This target is a transcriptional repressor from Nocardia, a homolog of SmtB. Proteins of the SmtB family are small DNA-binding repressors, many of which respond to metal ions. The binder is a 69-residue minibinder built mainly from three helices. Every structure here is a computer model, and every outcome is a prediction computed from such models, not a laboratory measurement.

Target sequence: MGEPQSTKGSPVQRGQLALRGVDIRAWARRFDLLSDPGRLEILLCLHRCPGITVGELAAATGRTENSISQALRVLRHENFITSTRMGRAVANHLDDPIIHEVLHNIGATHD

Starting binder: MSPAEQAEYEAQLEVIMDQILDLFRELEDNPRAKELKAQFNKGIYTLSIKERVETFSPILAELKAEAAQ

Backbone model:
């Protein structure tokens, strides 16, 4: 509409193509989850220590086990973590490879 | 609070939380749901189990009303 489409690669067209390659809503949901400091603390611990338990997360973050359990429920509901029972303990693992890469860059660790 | 009483609150909270999270997903662009989400997130770190049941129950009721519109 308006101007004839005679030029390949206009700024508008390149912007439209950039948007087609990205699931904007999925990224927005990831950033929404990451914006909560308590969840970010938990996710960084999971990134560094796969299989970390609720008690260990509580000790590492200084938060109550109850708060940690509820925050993990949010993360589990959104399919970013998996929890596995090991006797009385629950081991937690980060499942989203995109979040895994984001956390790696935040930590900036090379060890 | 007795162990049995705490277990009952924990069971209630599990049901309440699952429904709230489903509704937040359904209503992700709803301005009122965004406000309620902020209250919910704060409550996770600041409230006891009993206080969460008492605080999240009205949040769930309001989310259900928003979804019914």
């Amino acid at each position: 509409m308006g101007e004839p489409q005679s030029t390949k690669g206009s700024p508008v067209q390149r912007g439209q193509l950039a948007l087609r390659g990205v699931d904007i809503r999925a990224w927005a949901r990831r950033f929404d989850l990451l914006s909560d400091p308590g969840r970010l603390e938990i996710l960084l611990c999971l990134h560094r220590c796969p299989g970390i338990t609720v008690g260990e997360l509580a000790a590492a973050t200084g938060r109550t086990e109850n708060s940690i359990s509820q925050a993990l429920r949010v993360l589990r509901h959104e399919n970013f973590i998996t929890s596995t029972r090991m006797g009385r303990a629950v081991a937690n693992h980060l499942d989203d490879p995109i979040i895994h890469e984001v956390l790696h860059n935040i930590g900036a660790t090379h060890d | 609070m007795s162990p049995a009483e705490q277990a009952e609150y924990e069971a209630q909270l599990e049901v309440i939380m699952d429904q709230i999270l489903d509704l937040f997903r359904e209503l992700e662009d709803n301005p009122r749901a965004k406000e309620l989400k902020a209250q919910f997130n704060k409550g996770i770190y600041t409230l006891s189990i009993k206080e969460r049941v008492e605080t999240f129950s009205p949040i769930l009721a309001e989310l259900k009303a928003e979804a019914a519109q």

The site is mostly helical. One stretch of the target contributes N66, S67, Q70, A71, R73, V74, H77 and E78, a surface that mixes polar groups with small greasy patches. Beside it lie R25, R29 and D32, then D36, G38 and R39, with R63 in a loop. Arginines make much of this surface positive, while D32, D36 and E78 supply negative charge.

In the starting model, binder helix 1 runs along Q70, R73, V74 and H77. Helix 2 brings F40 to V74, I44 to Q70 and A71, and Y45 to the D36 region. Helix 3 reaches N66 and Q70. This design is the first template. Each variant changes one binder residue of the current template, and a variant predicted to be better becomes the next template.

## Variant 1: R52L

R52L is likely an improvement, and a large one, so it becomes the template. R52 sits on binder helix 3, where it hydrogen-bonds to target N66 and rests against Q70. L52 gives up the hydrogen bond and only grazes Q70. Elsewhere, the backbones of I44 and L47 now bond to Q70, while L13 and M17 lose their packing there. One possible reason for the gain is that arginine's charge has no acidic partner at this spot.

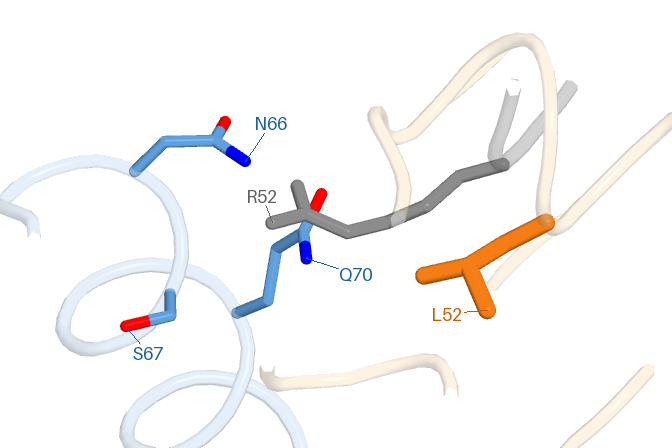
Close-up of R52L, with the old side chain in gray, the new one in orange and target residues N66, S67 and Q70 in blue. These views use one predicted model apiece and draw its polar contacts as dashes; the description keeps to bonds found in a majority of the models.

## Variant 2: I44T

Checked I44T in silico; it looks like a large binder downgrade, and the template stays. I44, on binder helix 2, lies against target Q70 and A71, and its backbone hydrogen-bonds to Q70. T44 keeps a hydrogen bond to Q70 but loses the packing. Nearby, Y45 also loses its contacts with target D36. Threonine is smaller and more polar than isoleucine, so the likely cost is greasy contact that one hydrogen bond does not repay.

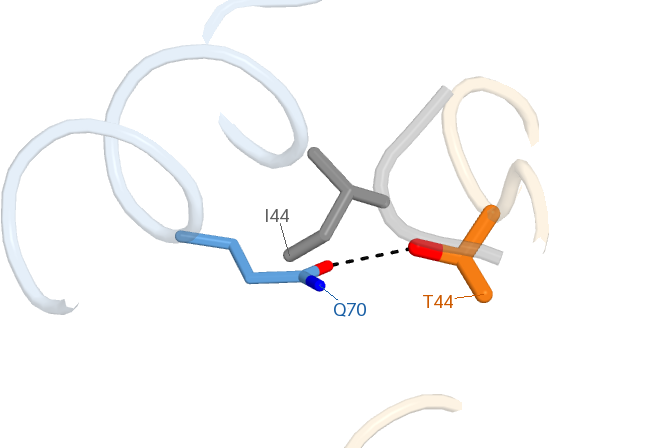
Close-up of I44T near target Q70, with the old binder laid onto the new pose.

## Variant 3: S57T

Assessed S57T; the binder is predicted to perform like the running best, so the change is not carried forward. S57 is on helix 3 and has no lasting contact with the target, and T57 has none either. The swap adds one methyl group and keeps the hydroxyl. A small change away from the interface would be expected to matter little.

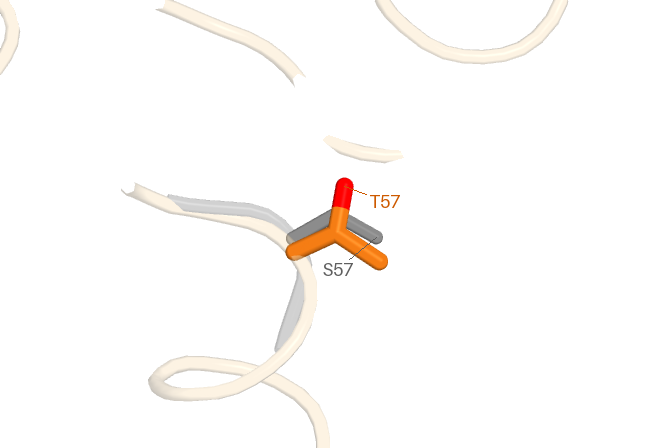
Close-up of S57T, where no target residue is close enough to be drawn.

## Variant 4: P58I

P58I in the binder: likely a better binder than the running best, and it joins R52L in the template. Position 58 is on helix 3 and touches nothing on the target before or after. Elsewhere, M17 regains Q70, F40 regains V74, and the backbone of I44 shifts its bond from Q70 to S67. E14 and D18 lose their salt bridges with target R73. The contacts alone do not explain the gain. Proline fits poorly inside a helix, so a steadier helix 3 is one possibility.

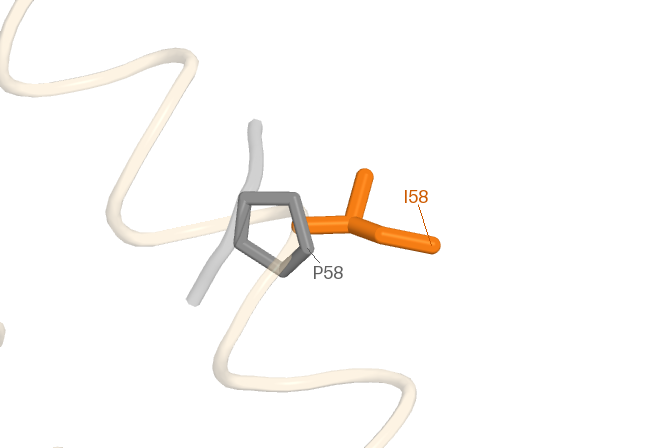
Close-up of P58I, with the old binder laid onto the new pose and no target residue close enough to be drawn.

## Variant 5: D18G

According to the prediction, the D18G variant binds the target no differently from the running best, and the template is unchanged. In the current template, D18 on helix 1 only brushes target H77, and G18 does much the same. Around it, E10 and E14 gain salt bridges with target R73 and L52 settles on Q70, while I44 loses its packing on S67. D18 makes no salt bridge in this template, so there is probably little for glycine to lose.

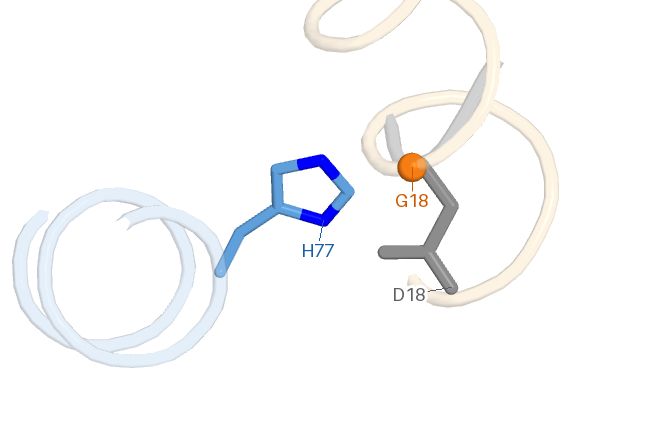
Close-up of D18G beside target H77.

## Variant 6: S48T

S48T is likely a wash, and the template stands. S48 lies in the loop between helices 2 and 3, at the edge of target N66. T48 keeps the same light contact, and no other contact changes. The two side chains share a hydroxyl and differ by one methyl group, which seems too little to shift a contact this slight.

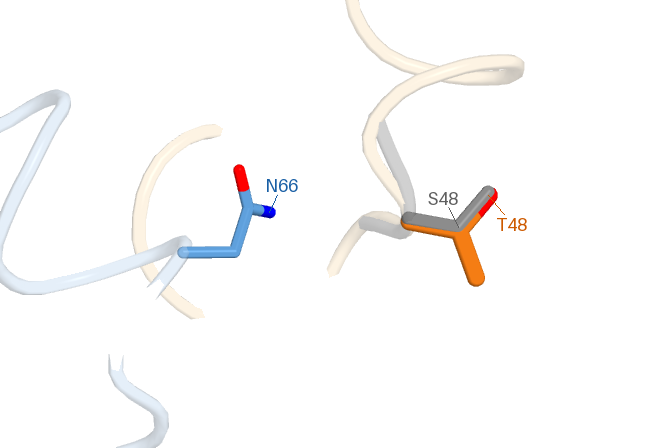
Close-up of S48T near target N66.

## Variant 7: I44Y

Checked I44Y in silico; it looks like a large binder downgrade, and I44 stays. In the template, I44 rests against target S67, Q70 and A71, with its backbone hydrogen-bonded to S67. The model cannot place the Y44 variant reliably, so its new contacts cannot be read. Tyrosine is much bulkier than isoleucine and carries a polar hydroxyl, so it may simply not fit here. The smaller threonine also fared far worse at this position.

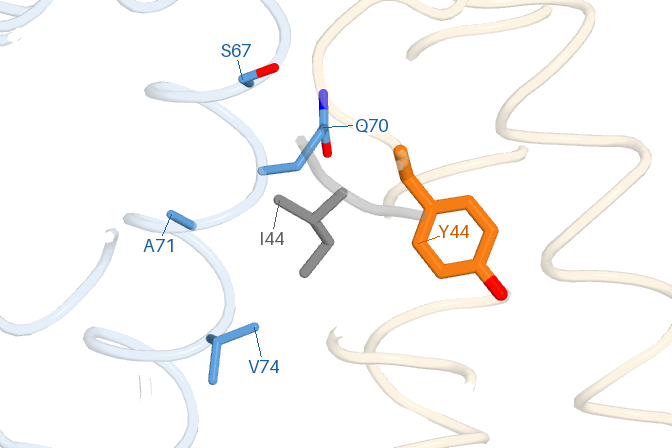
Close-up of I44Y laid onto the earlier design's pose, with target residues S67, Q70, A71 and V74.

## Variant 8: M17R

Assessed M17R; the binder is predicted to underperform the running best by a wide margin, and M17 is kept. M17 sits on helix 1 and lies across target Q70 and R73. With R17, the modelled complex loses its dependable placement, so no replacement contacts can be described. The change puts a positive charge where the template has an uncharged side chain beside target R73, and repulsion between the two arginines is a plausible cause.

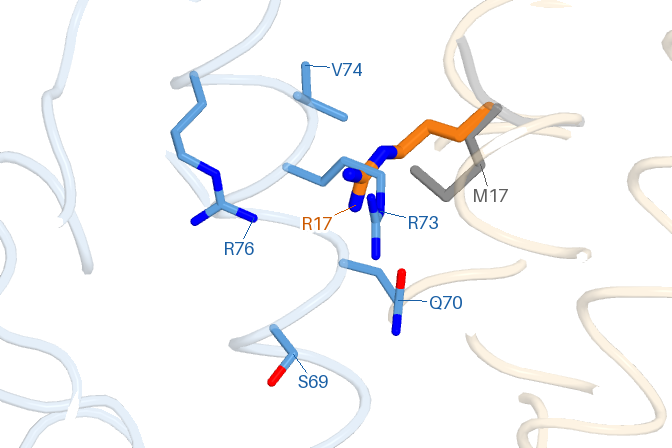
Close-up of M17R laid onto the earlier design's pose, with target residues S69, Q70, R73, V74 and R76.

## Variant 9: I49K

I49K in the binder: likely on par with the running best, so I49 remains. This residue opens helix 3 and makes only slight contact with target N66. K49 lies more fully against N66, and E10, far away on helix 1, picks up a hydrogen bond to Q70 and a salt bridge with R73. None of this moves the prediction. Position 49 seems to sit at the margin of the interface, where either a greasy or a charged side chain is tolerated.

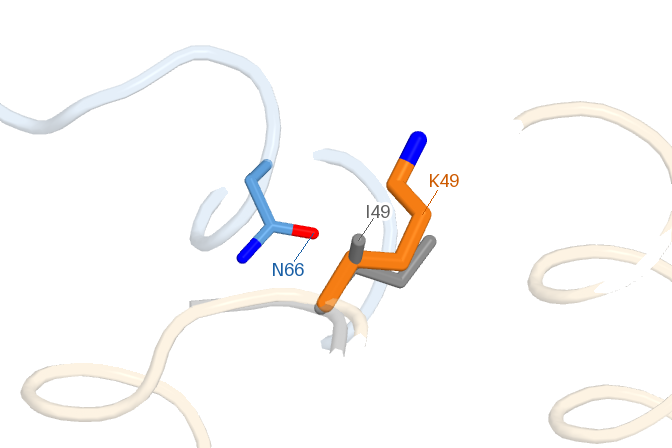
Close-up of I49K beside target N66.

## Variant 10: F40S

According to the prediction, the F40S variant binds the target far worse than the running best, and it is dropped. F40, on helix 2, presses its aromatic ring against target V74. The S40 variant has no trustworthy modelled placement, so what replaces that contact is unknown. Serine is small and polar and cannot fill the space of a phenylalanine ring, so the loss of greasy contact with V74 is the likely problem.

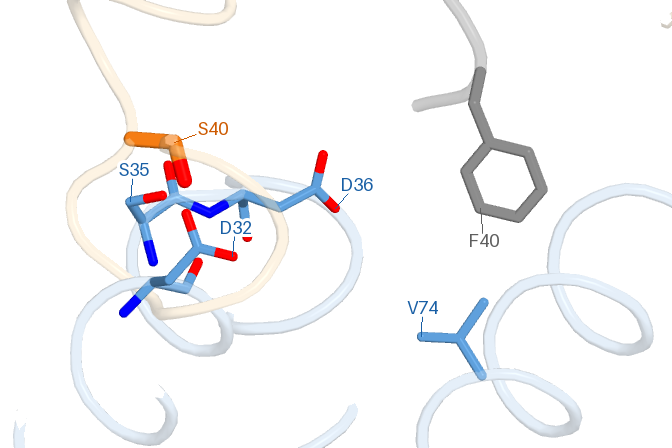
Close-up of F40S laid onto the earlier design's pose, with target residues D32, S35, D36 and V74.

## Variant 11: L21M

L21M is likely a wash, and the template keeps leucine. L21 lies on helix 1, against target V74 and H77. M21 holds both contacts, while E10 gains a hydrogen bond to Q70 and a salt bridge with R73. Leucine and methionine are both greasy and similar in size, which fits the unchanged prediction. The extra polar contacts at E10 bring no visible benefit.

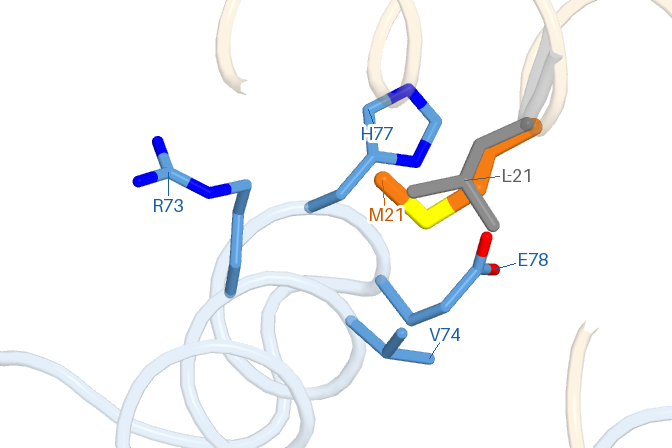
Close-up of L21M, with target residues R73, V74, H77 and E78.

## Variant 12: E28S

Checked E28S in silico; it looks like a wash, and E28 stays in the template. E28 is in the loop after helix 1, where its negative charge forms salt bridges with target R25 and R29. S28 is neutral and just reaches target R25, so both salt bridges are gone. The pairing looks ideal on paper, yet losing it costs nothing in the prediction. Perhaps these charges are exposed enough to water that the pairing adds little.

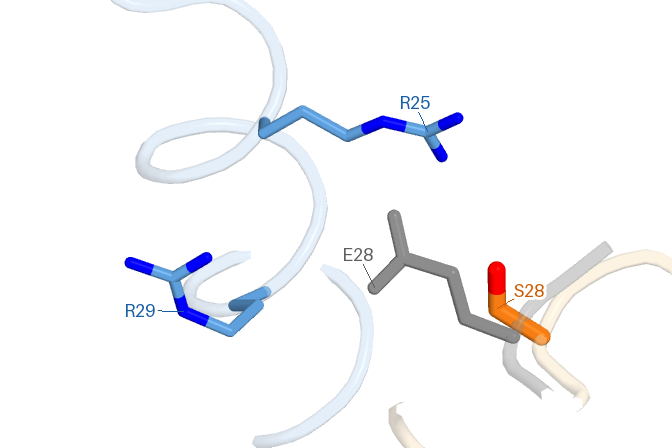
Close-up of E28S near target residues R25 and R29.

## Variant 13: L13N

Assessed L13N; the binder is predicted to underperform the running best, and leucine is retained. L13, on helix 1, rests against target Q70, while N13 has no lasting contact. M17 also loses Q70 and F40 loses V74. In exchange, E14 and D18 both gain salt bridges with target R73, and the I44 backbone bond moves from S67 to Q70. Asparagine is polar and a poor stand-in for leucine's greasy surface, and the added salt bridges do not appear to make up for it.

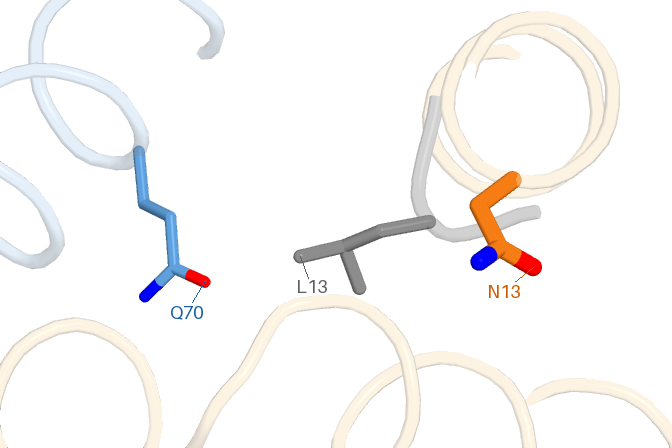
Close-up of L13N near target Q70.

## Variant 14: F40L

F40L in the binder: likely a far poorer binder than the running best, so F40 stays. The phenylalanine's contact with target V74 disappears, and L40 forms no lasting contact of its own. M17 also loses Q70, the L47 backbone loses its hydrogen bond to N66, and L21 gains packing on R73. Leucine is greasy too, so greasiness alone seems not to be enough here. The larger aromatic ring is probably what spans the distance to V74.

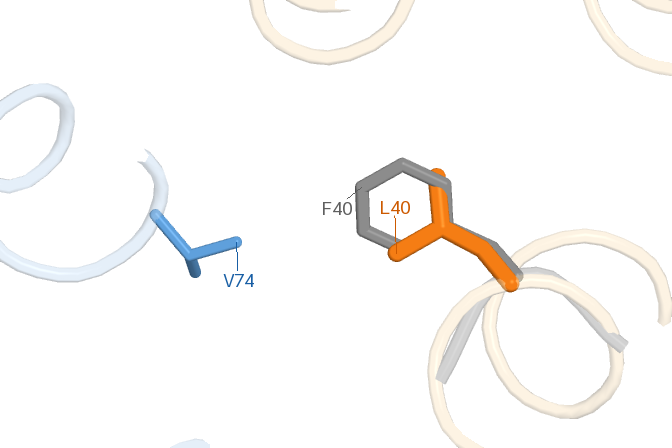
Close-up of F40L near target V74.

## Variant 15: E28R

According to the prediction, the E28R variant binds the target no differently from the running best, and it is not adopted. Here the charge at position 28 is reversed. E28 pairs with target R25 and R29, whereas R28 sits near target R25 with the same positive charge. The neighboring D29 also loses its salt bridge with R25. Even so, no penalty is predicted, which agrees with the neutral serine result and suggests that this loop contributes little.

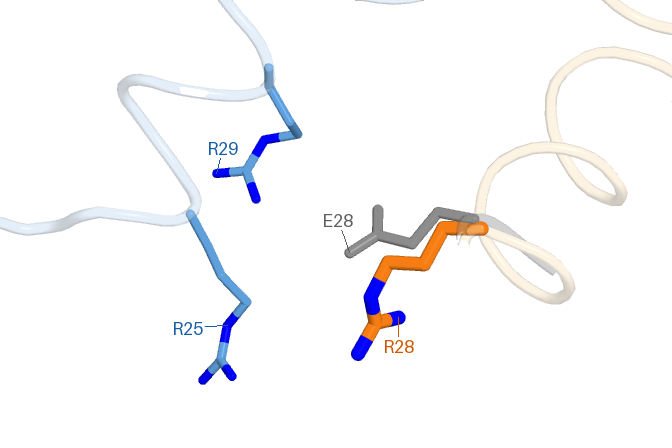
Close-up of E28R near target residues R25 and R29.

## Variant 16: L21K

L21K is likely a setback, and a large one, so the template holds. L21 covers target V74 and H77 from helix 1. With K21, the model finds no placement it can stand behind, and the new contacts stay unknown. Lysine is long enough to reach, but it brings a positive charge to a spot where leucine meets greasy V74. That mismatch is the likely reason, since uncharged methionine was tolerated here.

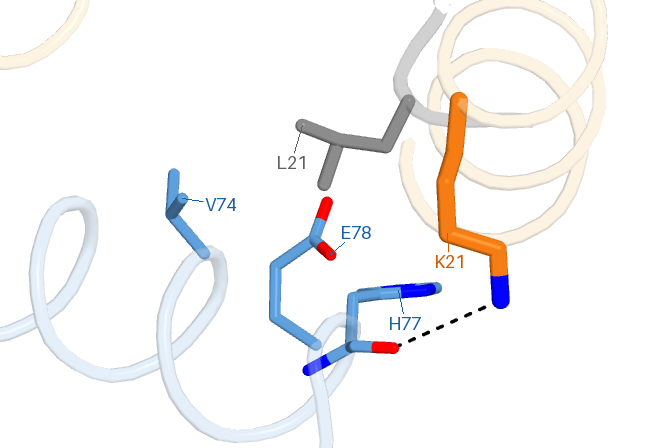
Close-up of L21K, with target residues V74, H77 and E78.

## Variant 17: L52F

Checked L52F in silico; it looks like a binder downgrade, and L52 remains. Leucine at this helix 3 position only skims target N66 and Q70, while F52 rests firmly on both. E10 also gains a salt bridge with target R73. Against that, E14 loses its packing on R73 and the L47 backbone loses its bond to N66. More contact at position 52 does not mean a better prediction. The bulkier ring may disturb its surroundings.

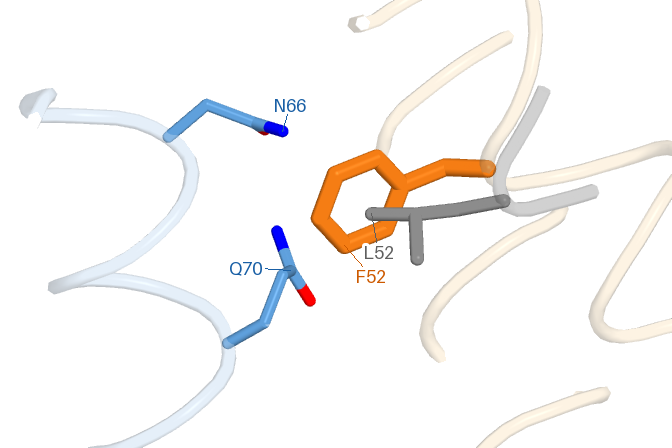
Close-up of L52F, with target residues N66 and Q70.

## Variant 18: E10D

Assessed E10D; the binder is predicted to perform like the running best, and the template is unchanged. E10, near the start of helix 1, makes only glancing contact with target R73. D10 forms a salt bridge with it. Both side chains are negative, aspartate being the shorter, so the character of the position is preserved. The added salt bridge earns no predicted gain.

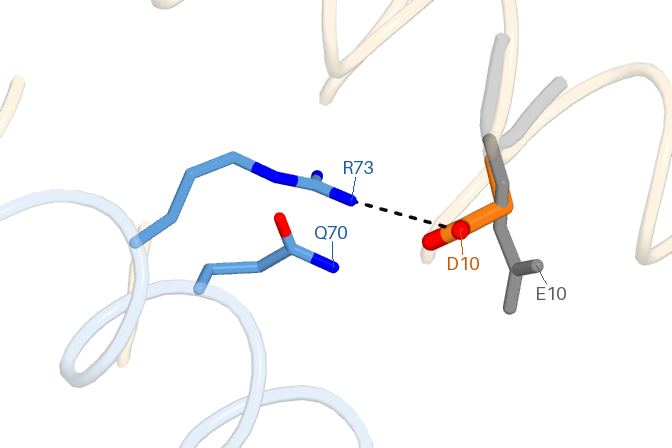
Close-up of E10D, with target residues Q70 and R73.

## Variant 19: L21V

L21V in the binder: likely a poorer binder than the running best, so leucine is kept. V21 still touches target V74 and H77 and even adds E78, so the contact list does not show a loss. Valine is smaller than leucine or methionine, and it may fill this space less completely.

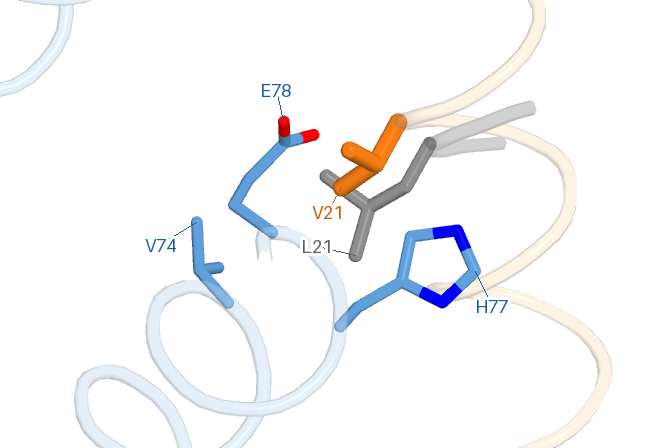
Close-up of L21V, with target residues V74, H77 and E78.

## The final design

The best design overall is the template set by variant 4: the starting binder with R52L and P58I. It is predicted to bind far better than the start, and its modelled interface is a confident one.

Final binder: MSPAEQAEYEAQLEVIMDQILDLFRELEDNPRAKELKAQFNKGIYTLSIKELVETFSIILAELKAEAAQ

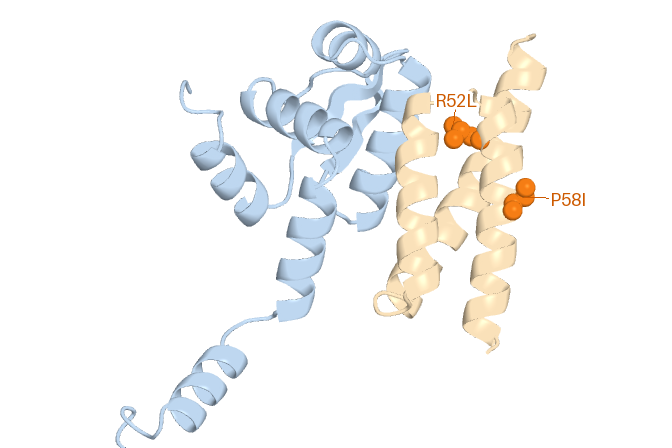
The whole final complex, with the target in pale blue, the binder in pale orange and the side chains that differ from the start as orange spheres.

## What this target wants from a binder

The predictions favor a greasy core facing target Q70, A71, V74 and H77. Binder position 40 wants phenylalanine against V74, since both leucine and serine are predicted to be far worse. Position 44 wants isoleucine: threonine and tyrosine both fail badly, one smaller and more polar, the other bulkier. Position 21 accepts leucine or methionine, loses with valine and loses heavily with lysine. On the same helix, leucine at 13 and methionine at 17 are favored over the single alternative tried at each, asparagine and arginine.

Helix 3 calls for restraint. Position 52 does best with leucine, ahead of both arginine and phenylalanine, although leucine touches the target least. Position 58 favors isoleucine over proline without meeting the target at all, so residues behind the interface deserve attention too.

Other positions are forgiving. Position 28 tolerates glutamate, serine or arginine, and the single swaps at 10, 18, 48, 49 and 57 change little. Y45, N41, D22, R25 and K37 of the binder make polar contacts in the final model, but none was varied, so their value remains untested.

What to avoid is a positive charge at 17 or 21, or a polar side chain at 13, 40 or 44. Nor should salt bridges be counted as progress in themselves. Those with target R73 come and go without tracking the predicted outcome, and those at position 28 can be lost at no predicted cost. For this site, the predictions reward well-fitted greasy side chains more reliably than added charge pairs.